Scientist: Which surface of the target, a DUF4291 domain-containing protein, does this nanobody cover?

Colleague: It sits over a patch near the C-terminus, made of helices and the adjoining strand and loops. The structures and outcomes here are all computer predictions of binding, with nothing measured.

Scientist: Here is the target: MKEQTIRAVYDDDTIIVYQAFNKNIAESAVNNQTFISPPFKKERMTWIKPSFLWMMYRSGWATKENQENILAIKIKRSGFEWAIKNSCLSHFDDSIHVSHDDWRERLQKSPVRIQWDPEKDIFLNPLNYRSIQIGLSGIAVEQYITDWIISIDNITEYCKQIHQLISENKINQATLLLPDEKEYY

And here is the starting nanobody: QVQLVESGGGLVQPGGSLRLSCAASGFTGSVLAMGWYRQAPGKQRELVARFPRYGGNKYADSVKGRFTISGDNAKNTVYLQMNSLKPEDTAVYYCNAFINESIDSLPVSEYWGQGTQVTVSS

Here is the predicted structure of the unmutated complex.
Amino acid sequence: MKEQTIRAVYDDDTIIVYQAFNKNIAESAVNNQTFISPPFKKERMTWIKPSFLWMMYRSGWATKENQENILAIKIKRSGFEWAIKNSCLSHFDDSIHVSHDDWRERLQKSPVRIQWDPEKDIFLNPLNYRSIQIGLSGIAVEQYITDWIISIDNITEYCKQIHQLISENKINQATLLLPDEKEYY
Amino acid sequence: QVQLVESGGGLVQPGGSLRLSCAASGFTGSVLAMGWYRQAPGKQRELVARFPRYGGNKYADSVKGRFTISGDNAKNTVYLQMNSLKPEDTAVYYCNAFINESIDSLPVSEYWGQGTQVTVSS
């Protein structure tokens, strides 16, 4: 079994998750300290990720279209744990699910999806363990934007400064600036 | 020019407390992280605590539960509250920071203060 352990920056009460958006959504979220619709689209599934390097992998260090702004979002641990408990895997897994129809029914009823993807090192090469992505929809999105979010910071400049250090082969300095992610229990 | 100015060191008895502060100045850019290292005689410099702009505070195992790092981002200042001090905490404490010197520049450099002596002795 491959290691599926959540790693995050967290304390007793809070956990940091990341999302990437275009400027319009990101500025609105920072200014309001939550997502406001418009421009945020509450009816769409929104994905949160506790892994910084996975977020950098997904966004191409904030260079990909509609992912030019990286948000560090502090949320209540109680909300994060509720999301995990109310989740369904985003893909059928015959070691877990009785049938394809059973999985599809669970997926349609669950307000949260989870997906395990290879974690990344500082060069974005895949590691042999997984990082979690958590997709929020329906009631989960409403709870996220109205109750779970404590603060939102735009960390795009920070991401670009780390990336610049890596491009200059200053790997030790870049490593010291990475978020200190720990196993989450 | 970037300056890191430490204060708050001194002599204290075991079980006592001290509060160190470090103010960063001389730049137009931003501070990405500040922190404290220490060096006892005959030992290598070691991390005590780190206060990043993002990503959560970090502590050496030897100081967890006794030391607390905090900061005032508006003043580019970091503080280290040191409680329940032990003779083993005796060292020169150095402020450390990663700073982007200019808002027009991407590069970040590491800077060090001159150090402040902390002595824990009966």
């Amino acid at each position: 079994m491959k290691e599926q352990t959540i790693r995050a920056v967290y304390d007793d009460d809070t956990i940091i998750v990341y999302q990437a958006f275009n400027k319009n959504i990101a500025e609105s979220a920072v200014n309001n300290q939550t997502f406001i619709s418009p421009p945020f689209k509450k009816e769409r599934m929104t994905w949160i990720k506790p892994s910084f390097l996975w977020m950098m992998y997904r966004s191409g260090w904030a260079t990909k279209e509609n992912q030019e702004n990286i948000l560090a979002i502090k949320i209540k641990r109680s909300g994060f744990e509720w999301a995990i408990k109310n989740s369904c895997l985003s893909h059928f897994d015959d070691s877990i699910h009785v049938s394809h129809d059973d999985w599809r029914e669970r997926l349609q009823k669950s307000p949260v999806r989870i997906q395990w993807d290879p974690e990344k090192d500082i060069f974005l090469n895949p590691l042999n363990y997984r990082s979690i992505q958590i997709g929020l929809s329906g009631i989960a999105v409403e709870q996220y934007i109205t109750d779970w979010i404590i603060s939102i910071d735009n960390i795009t400049e920070y991401c670009k400064q780390i990336h610049q250090l890596i491009s200059e082969n200053k790997i030790n300095q870049a490593t010291l600036l990475l978020p200190d992610e720990k196993e989450y229990y | 020019q970037v300056q890191l100015v430490e204060s708050g060191g001194g002599l204290v008895q075991p079980g006592g407390s001290l509060r160190l502060s470090c103010a960063a100045s001389g730049f137009t850019g931003s501070v990405l992280a500040m922190g404290w290292y220490r060096q006892a005689p005959g030992k290598q410099r070691e991390l005590v605590a780190r206060f990043p702009r993002y990503g959560g505070n970090k502590y050496a195992d030897s100081v967890k539960g006794r030391f607390t790092i905090s900061g005032d981002n508006a003043k580019n200042t970091v503080y280290l509250q040191m409680n329940s001090l032990k003779p083993e905490d005796t060292a020169v404490y150095y402020c450390n920071a990663f700073i982007n010197e200019s808002i027009d520049s991407l590069p970040v450099s590491e800077y060090w203060g001159q150090g402040t002596q902390v002595t824990v002795s009966s």

Numbering runs sequentially along each chain, without an antibody scheme. What does the first trial, R50N in the binder's CDR2, do?

Colleague: The modelled interface holds level. R50 only grazes target L176, whereas N50 rests against it and hydrogen-bonds to its backbone. Binder K58 gains hydrogen bonds to the backbone of target L176 and L178, and binder L32 reaches target Y158, but binder V108 leaves target Q161. The added bonds bring no net benefit, so the starting design remains the current lead.

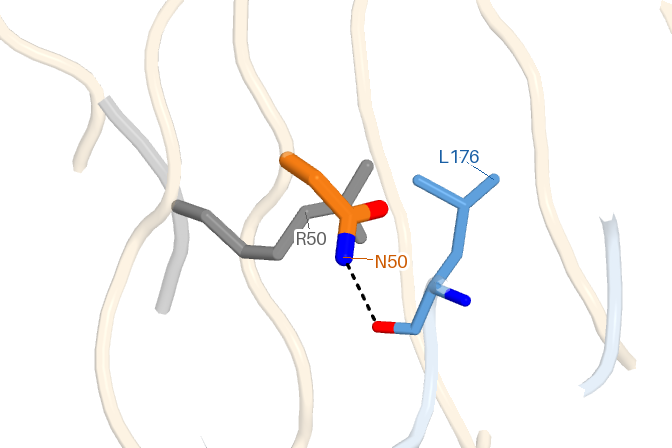
R50N beside target L176, with the old side chain in gray, the new one in orange and the target in blue. Each close-up shows one of several predicted models, with close polar atoms joined by dashes; only those that persist from model to model count as bonds in the text.

Scientist: What about L32N, in CDR1?

Colleague: The modelled interface deteriorates sharply. L32 lies against target Q161 and L177, and with asparagine the binder has no reliable predicted placement. The side chains are similar in size, so the likely problem is a polar amide replacing hydrocarbon next to a target leucine.

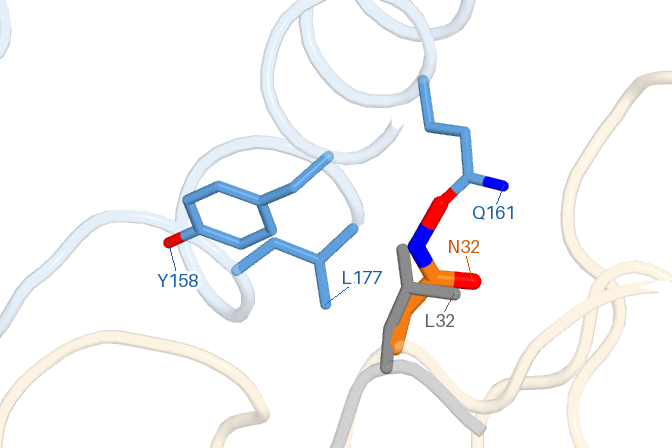
L32N with target Y158, Q161 and L177.

Scientist: How does V108N in CDR3 fare?

Colleague: It brings a large deterioration in the modelled interface. V108 leans on Q161, in a target helix. Asparagine could in principle hydrogen-bond with glutamine, but the variant cannot be placed with confidence. I infer that valine's nonpolar surface suits this spot better.

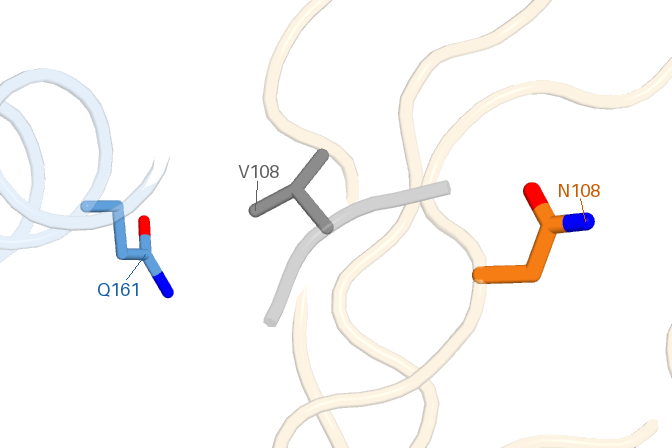
V108N laid onto the earlier design's pose, beside target Q161.

Scientist: And G56R, in CDR2?

Colleague: The modelled interface deteriorates badly. G56 just brushes target V9, and the variant's position is too uncertain to assign contacts. Arginine may be too bulky here, or the loop may need backbone angles that glycine adopts more easily.

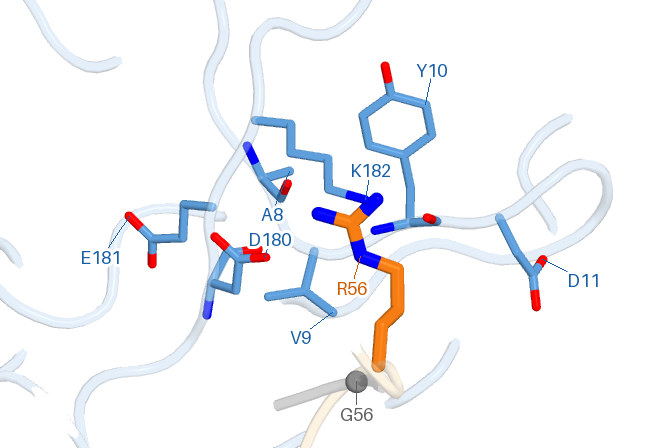
G56R laid onto the earlier design's pose, near target A8 to D11 and D180 to K182.

Scientist: What happens with S30I in CDR1?

Colleague: Here the modelled interface deteriorates steeply. S30 has only a glancing contact with target Q161, yet isoleucine leaves no dependable binding arrangement. So faint a contact doesn't explain the loss, though a larger, branched side chain might disturb the loop.

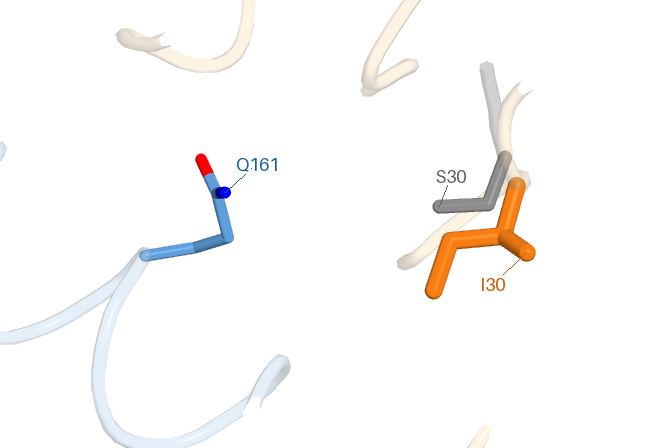
S30I next to target Q161.

Scientist: Back at position 32, what does L32R do?

Colleague: The modelled interface deteriorates severely. Leucine's fit against target Q161 and L177 gives way to an uncertain placement. Together with asparagine, this suggests that the site tolerates strongly polar side chains poorly, whether short and neutral or long and charged.

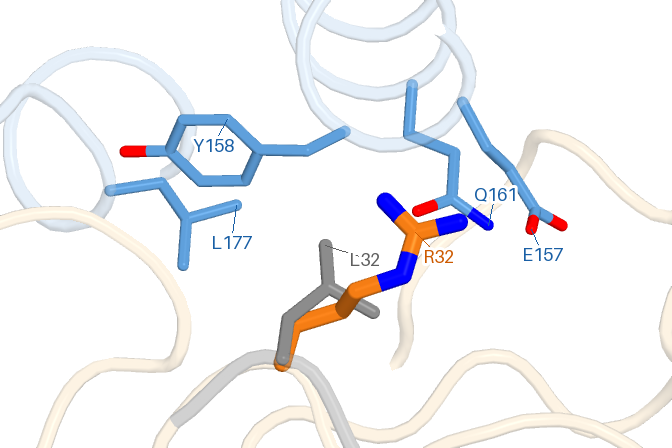
L32R laid onto the earlier design's pose, among target E157, Y158, Q161 and L177.

Scientist: How about Y54F in CDR2?

Colleague: That leaves the modelled interface essentially unchanged. Y54 lies along target D153, I155 and Y158. Without its hydroxyl, the ring gives up D153, keeps I155 and Y158, and meets target I16, Y18, A72 and P179, a more hydrophobic neighbourhood. Binder V108 also reaches target L165. The hydroxyl appears dispensable, but the swap is not kept.

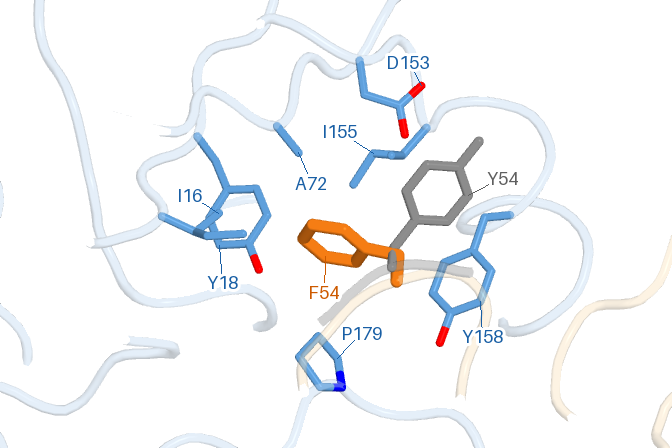
Y54F among target I16, Y18, A72, D153, I155, Y158 and P179.

Scientist: What comes of N100E, in CDR3?

Colleague: A large deterioration of the modelled interface. N100 skims target Q161, and the glutamate variant yields no trustworthy pose. Its negative charge might be unwelcome near target E157, or its extra length might not fit.

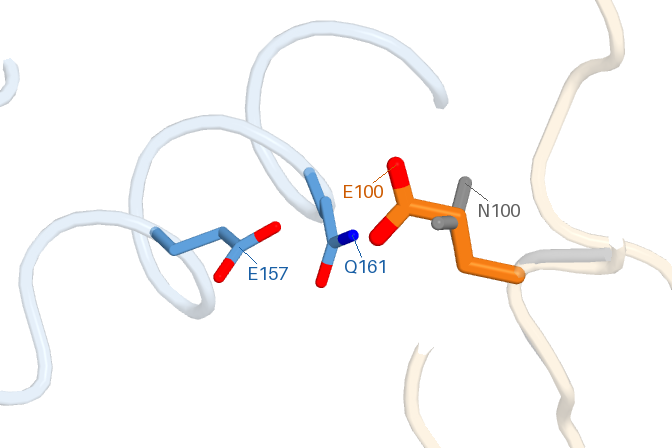
N100E laid onto the earlier design's pose, with target E157 and Q161.

Scientist: And N100Y at the same position?

Colleague: The modelled interface again deteriorates heavily, and no reliable contacts can be read in place of the light touch on target Q161. Tyrosine is neutral, so charge alone cannot account for both trials. Both replacements are larger than asparagine, which points to limited room or a role for N100 in shaping CDR3.

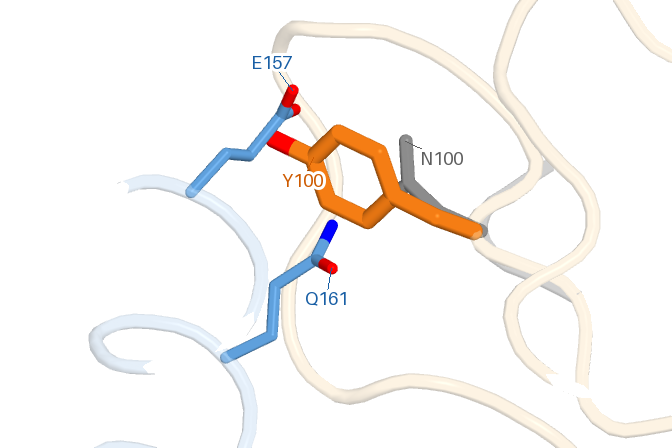
N100Y laid onto the earlier design's pose, with target E157 and Q161.

Scientist: What does L32Y give?

Colleague: The modelled interface stays about even. Y32 keeps target Q161 and trades L177 for Y158. Binder R50 gains a hydrogen bond to the backbone of target L176, while target Q161 picks up a hydrogen bond with the binder's S105 backbone and a contact with binder L106. Tyrosine presumably supplies the nonpolar bulk that asparagine and arginine do not. The starting design is still the current lead.

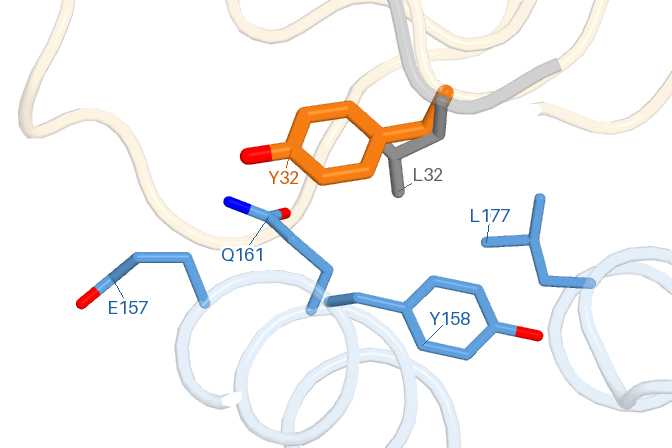
L32Y with target E157, Y158, Q161 and L177.

Scientist: How does P52I in CDR2 turn out?

Colleague: The modelled interface improves greatly, and this becomes the current lead. P52 has no consistent contact with the target, while I52 lightly touches target Y158, L176, L177 and L178. Binder N100 also settles against target Q161. Isoleucine suits that hydrophobic cluster, but such light contacts hardly explain so large a gain. Removing proline's backbone constraint may also let CDR2 sit better.

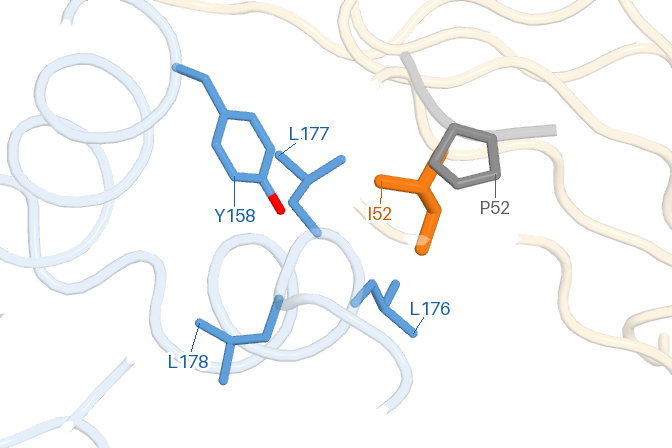
P52I with target Y158, L176, L177 and L178.

Scientist: With I52 in place, what does N57T do?

Colleague: The modelled interface is little changed, so the swap is dropped. N57, in CDR2, grazes target D180, and T57 grazes both D180 and K182. At target Q161, binder L106 gains a contact and binder N100 loses one. Either small polar residue seems acceptable at this fringe.

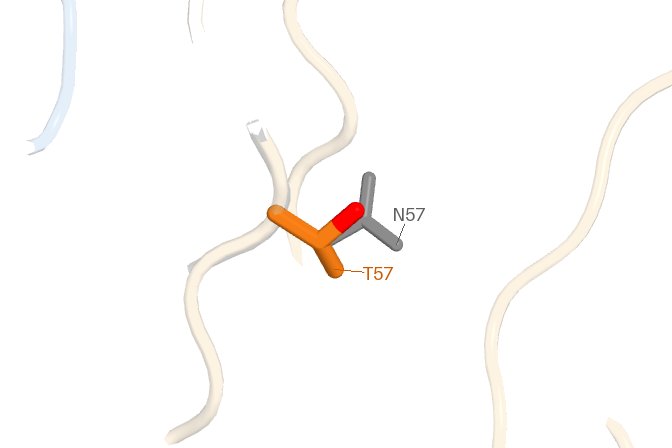
N57T, with no target residue close enough to be drawn.

Scientist: And Y54A?

Colleague: With that swap the modelled interface deteriorates greatly. Where the ring spans target D153, I155 and Y158, alanine reaches only Y158. Binder R53 gains a salt bridge to target D153 and a contact with Y158. The backbone hydrogen bond to target D180, made by binder G55 in the current lead, shifts to G56, and binder L106 loses target Q164. Since phenylalanine was tolerated, albeit before P52I, the missing ring is the likely cause, and the new salt bridge doesn't make up for it.

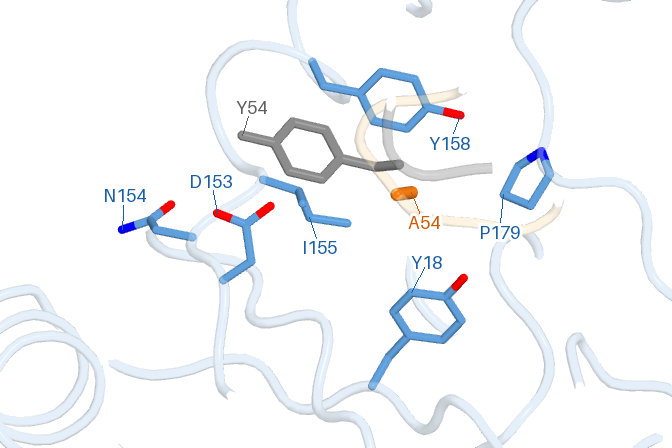
Y54A with target Y18, D153, N154, I155, Y158 and P179.

Scientist: What about P107S in CDR3?

Colleague: The modelled interface improves, and S107 joins I52 in the current lead. Proline and serine both merely brush target Q164 and E168, so the contacts don't explain it. Serine may suit those polar helix residues better, or give the loop useful freedom.

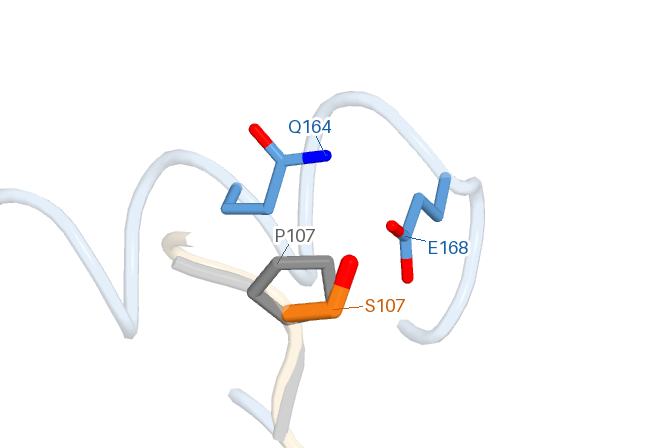
P107S beside target Q164 and E168.

Scientist: How does G55V in CDR2 compare?

Colleague: The modelled interface comes out much the same, and G55 stays. Its backbone hydrogen bond to target D180 is exchanged for valine's nonpolar contacts with target I155, Y158 and P179. Binder S30 gains hydrogen bonds to target E157 and Q161, and binder L32 reaches target Y158. However, binder Y54, N100 and V108 lose target Y158, Q161 and L165, respectively. Gains and losses appear to cancel.

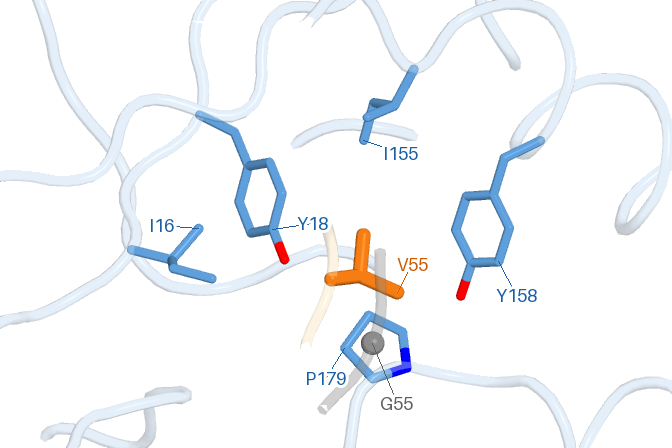
G55V among target I16, Y18, I155, Y158 and P179.

Scientist: Which design is best overall?

Colleague: P52I/P107S, whose modelled interface is confidently predicted and greatly improved over the start. Its sequence is: QVQLVESGGGLVQPGGSLRLSCAASGFTGSVLAMGWYRQAPGKQRELVARFIRYGGNKYADSVKGRFTISGDNAKNTVYLQMNSLKPEDTAVYYCNAFINESIDSLSVSEYWGQGTQVTVSS

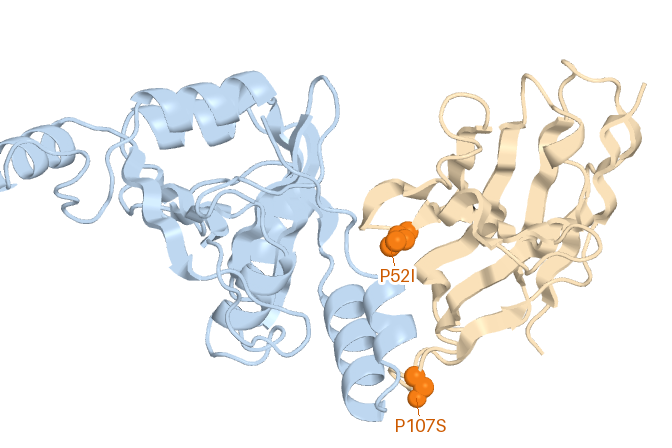
The whole final complex, with the target in pale blue, the binder in pale orange and the P52I/P107S side chains as orange spheres.

Scientist: So what does this target want from a binder?

Colleague: The predictions favor nonpolar cover for target L177, supplied by binder L32, I52 and F98, with binder R50 against neighbouring L176. They favor an aromatic ring at binder position 54, over target I155 and Y158. Binder G55 bonds to the backbone of target D180, though valine does about as well through other contacts. Along the target helix from K160 to L165, the favored CDR3 has a compact N100, nonpolar L106 and V108, and serine over proline at 107. F98 and L106 are never swapped, so their roles rest on contacts alone.

The predictions disfavor asparagine or arginine at binder position 32, asparagine at 108 and alanine at 54. They also argue against the larger side chains tried at 30, 56 and 100, where a light contact does not mean that a residue is free to change.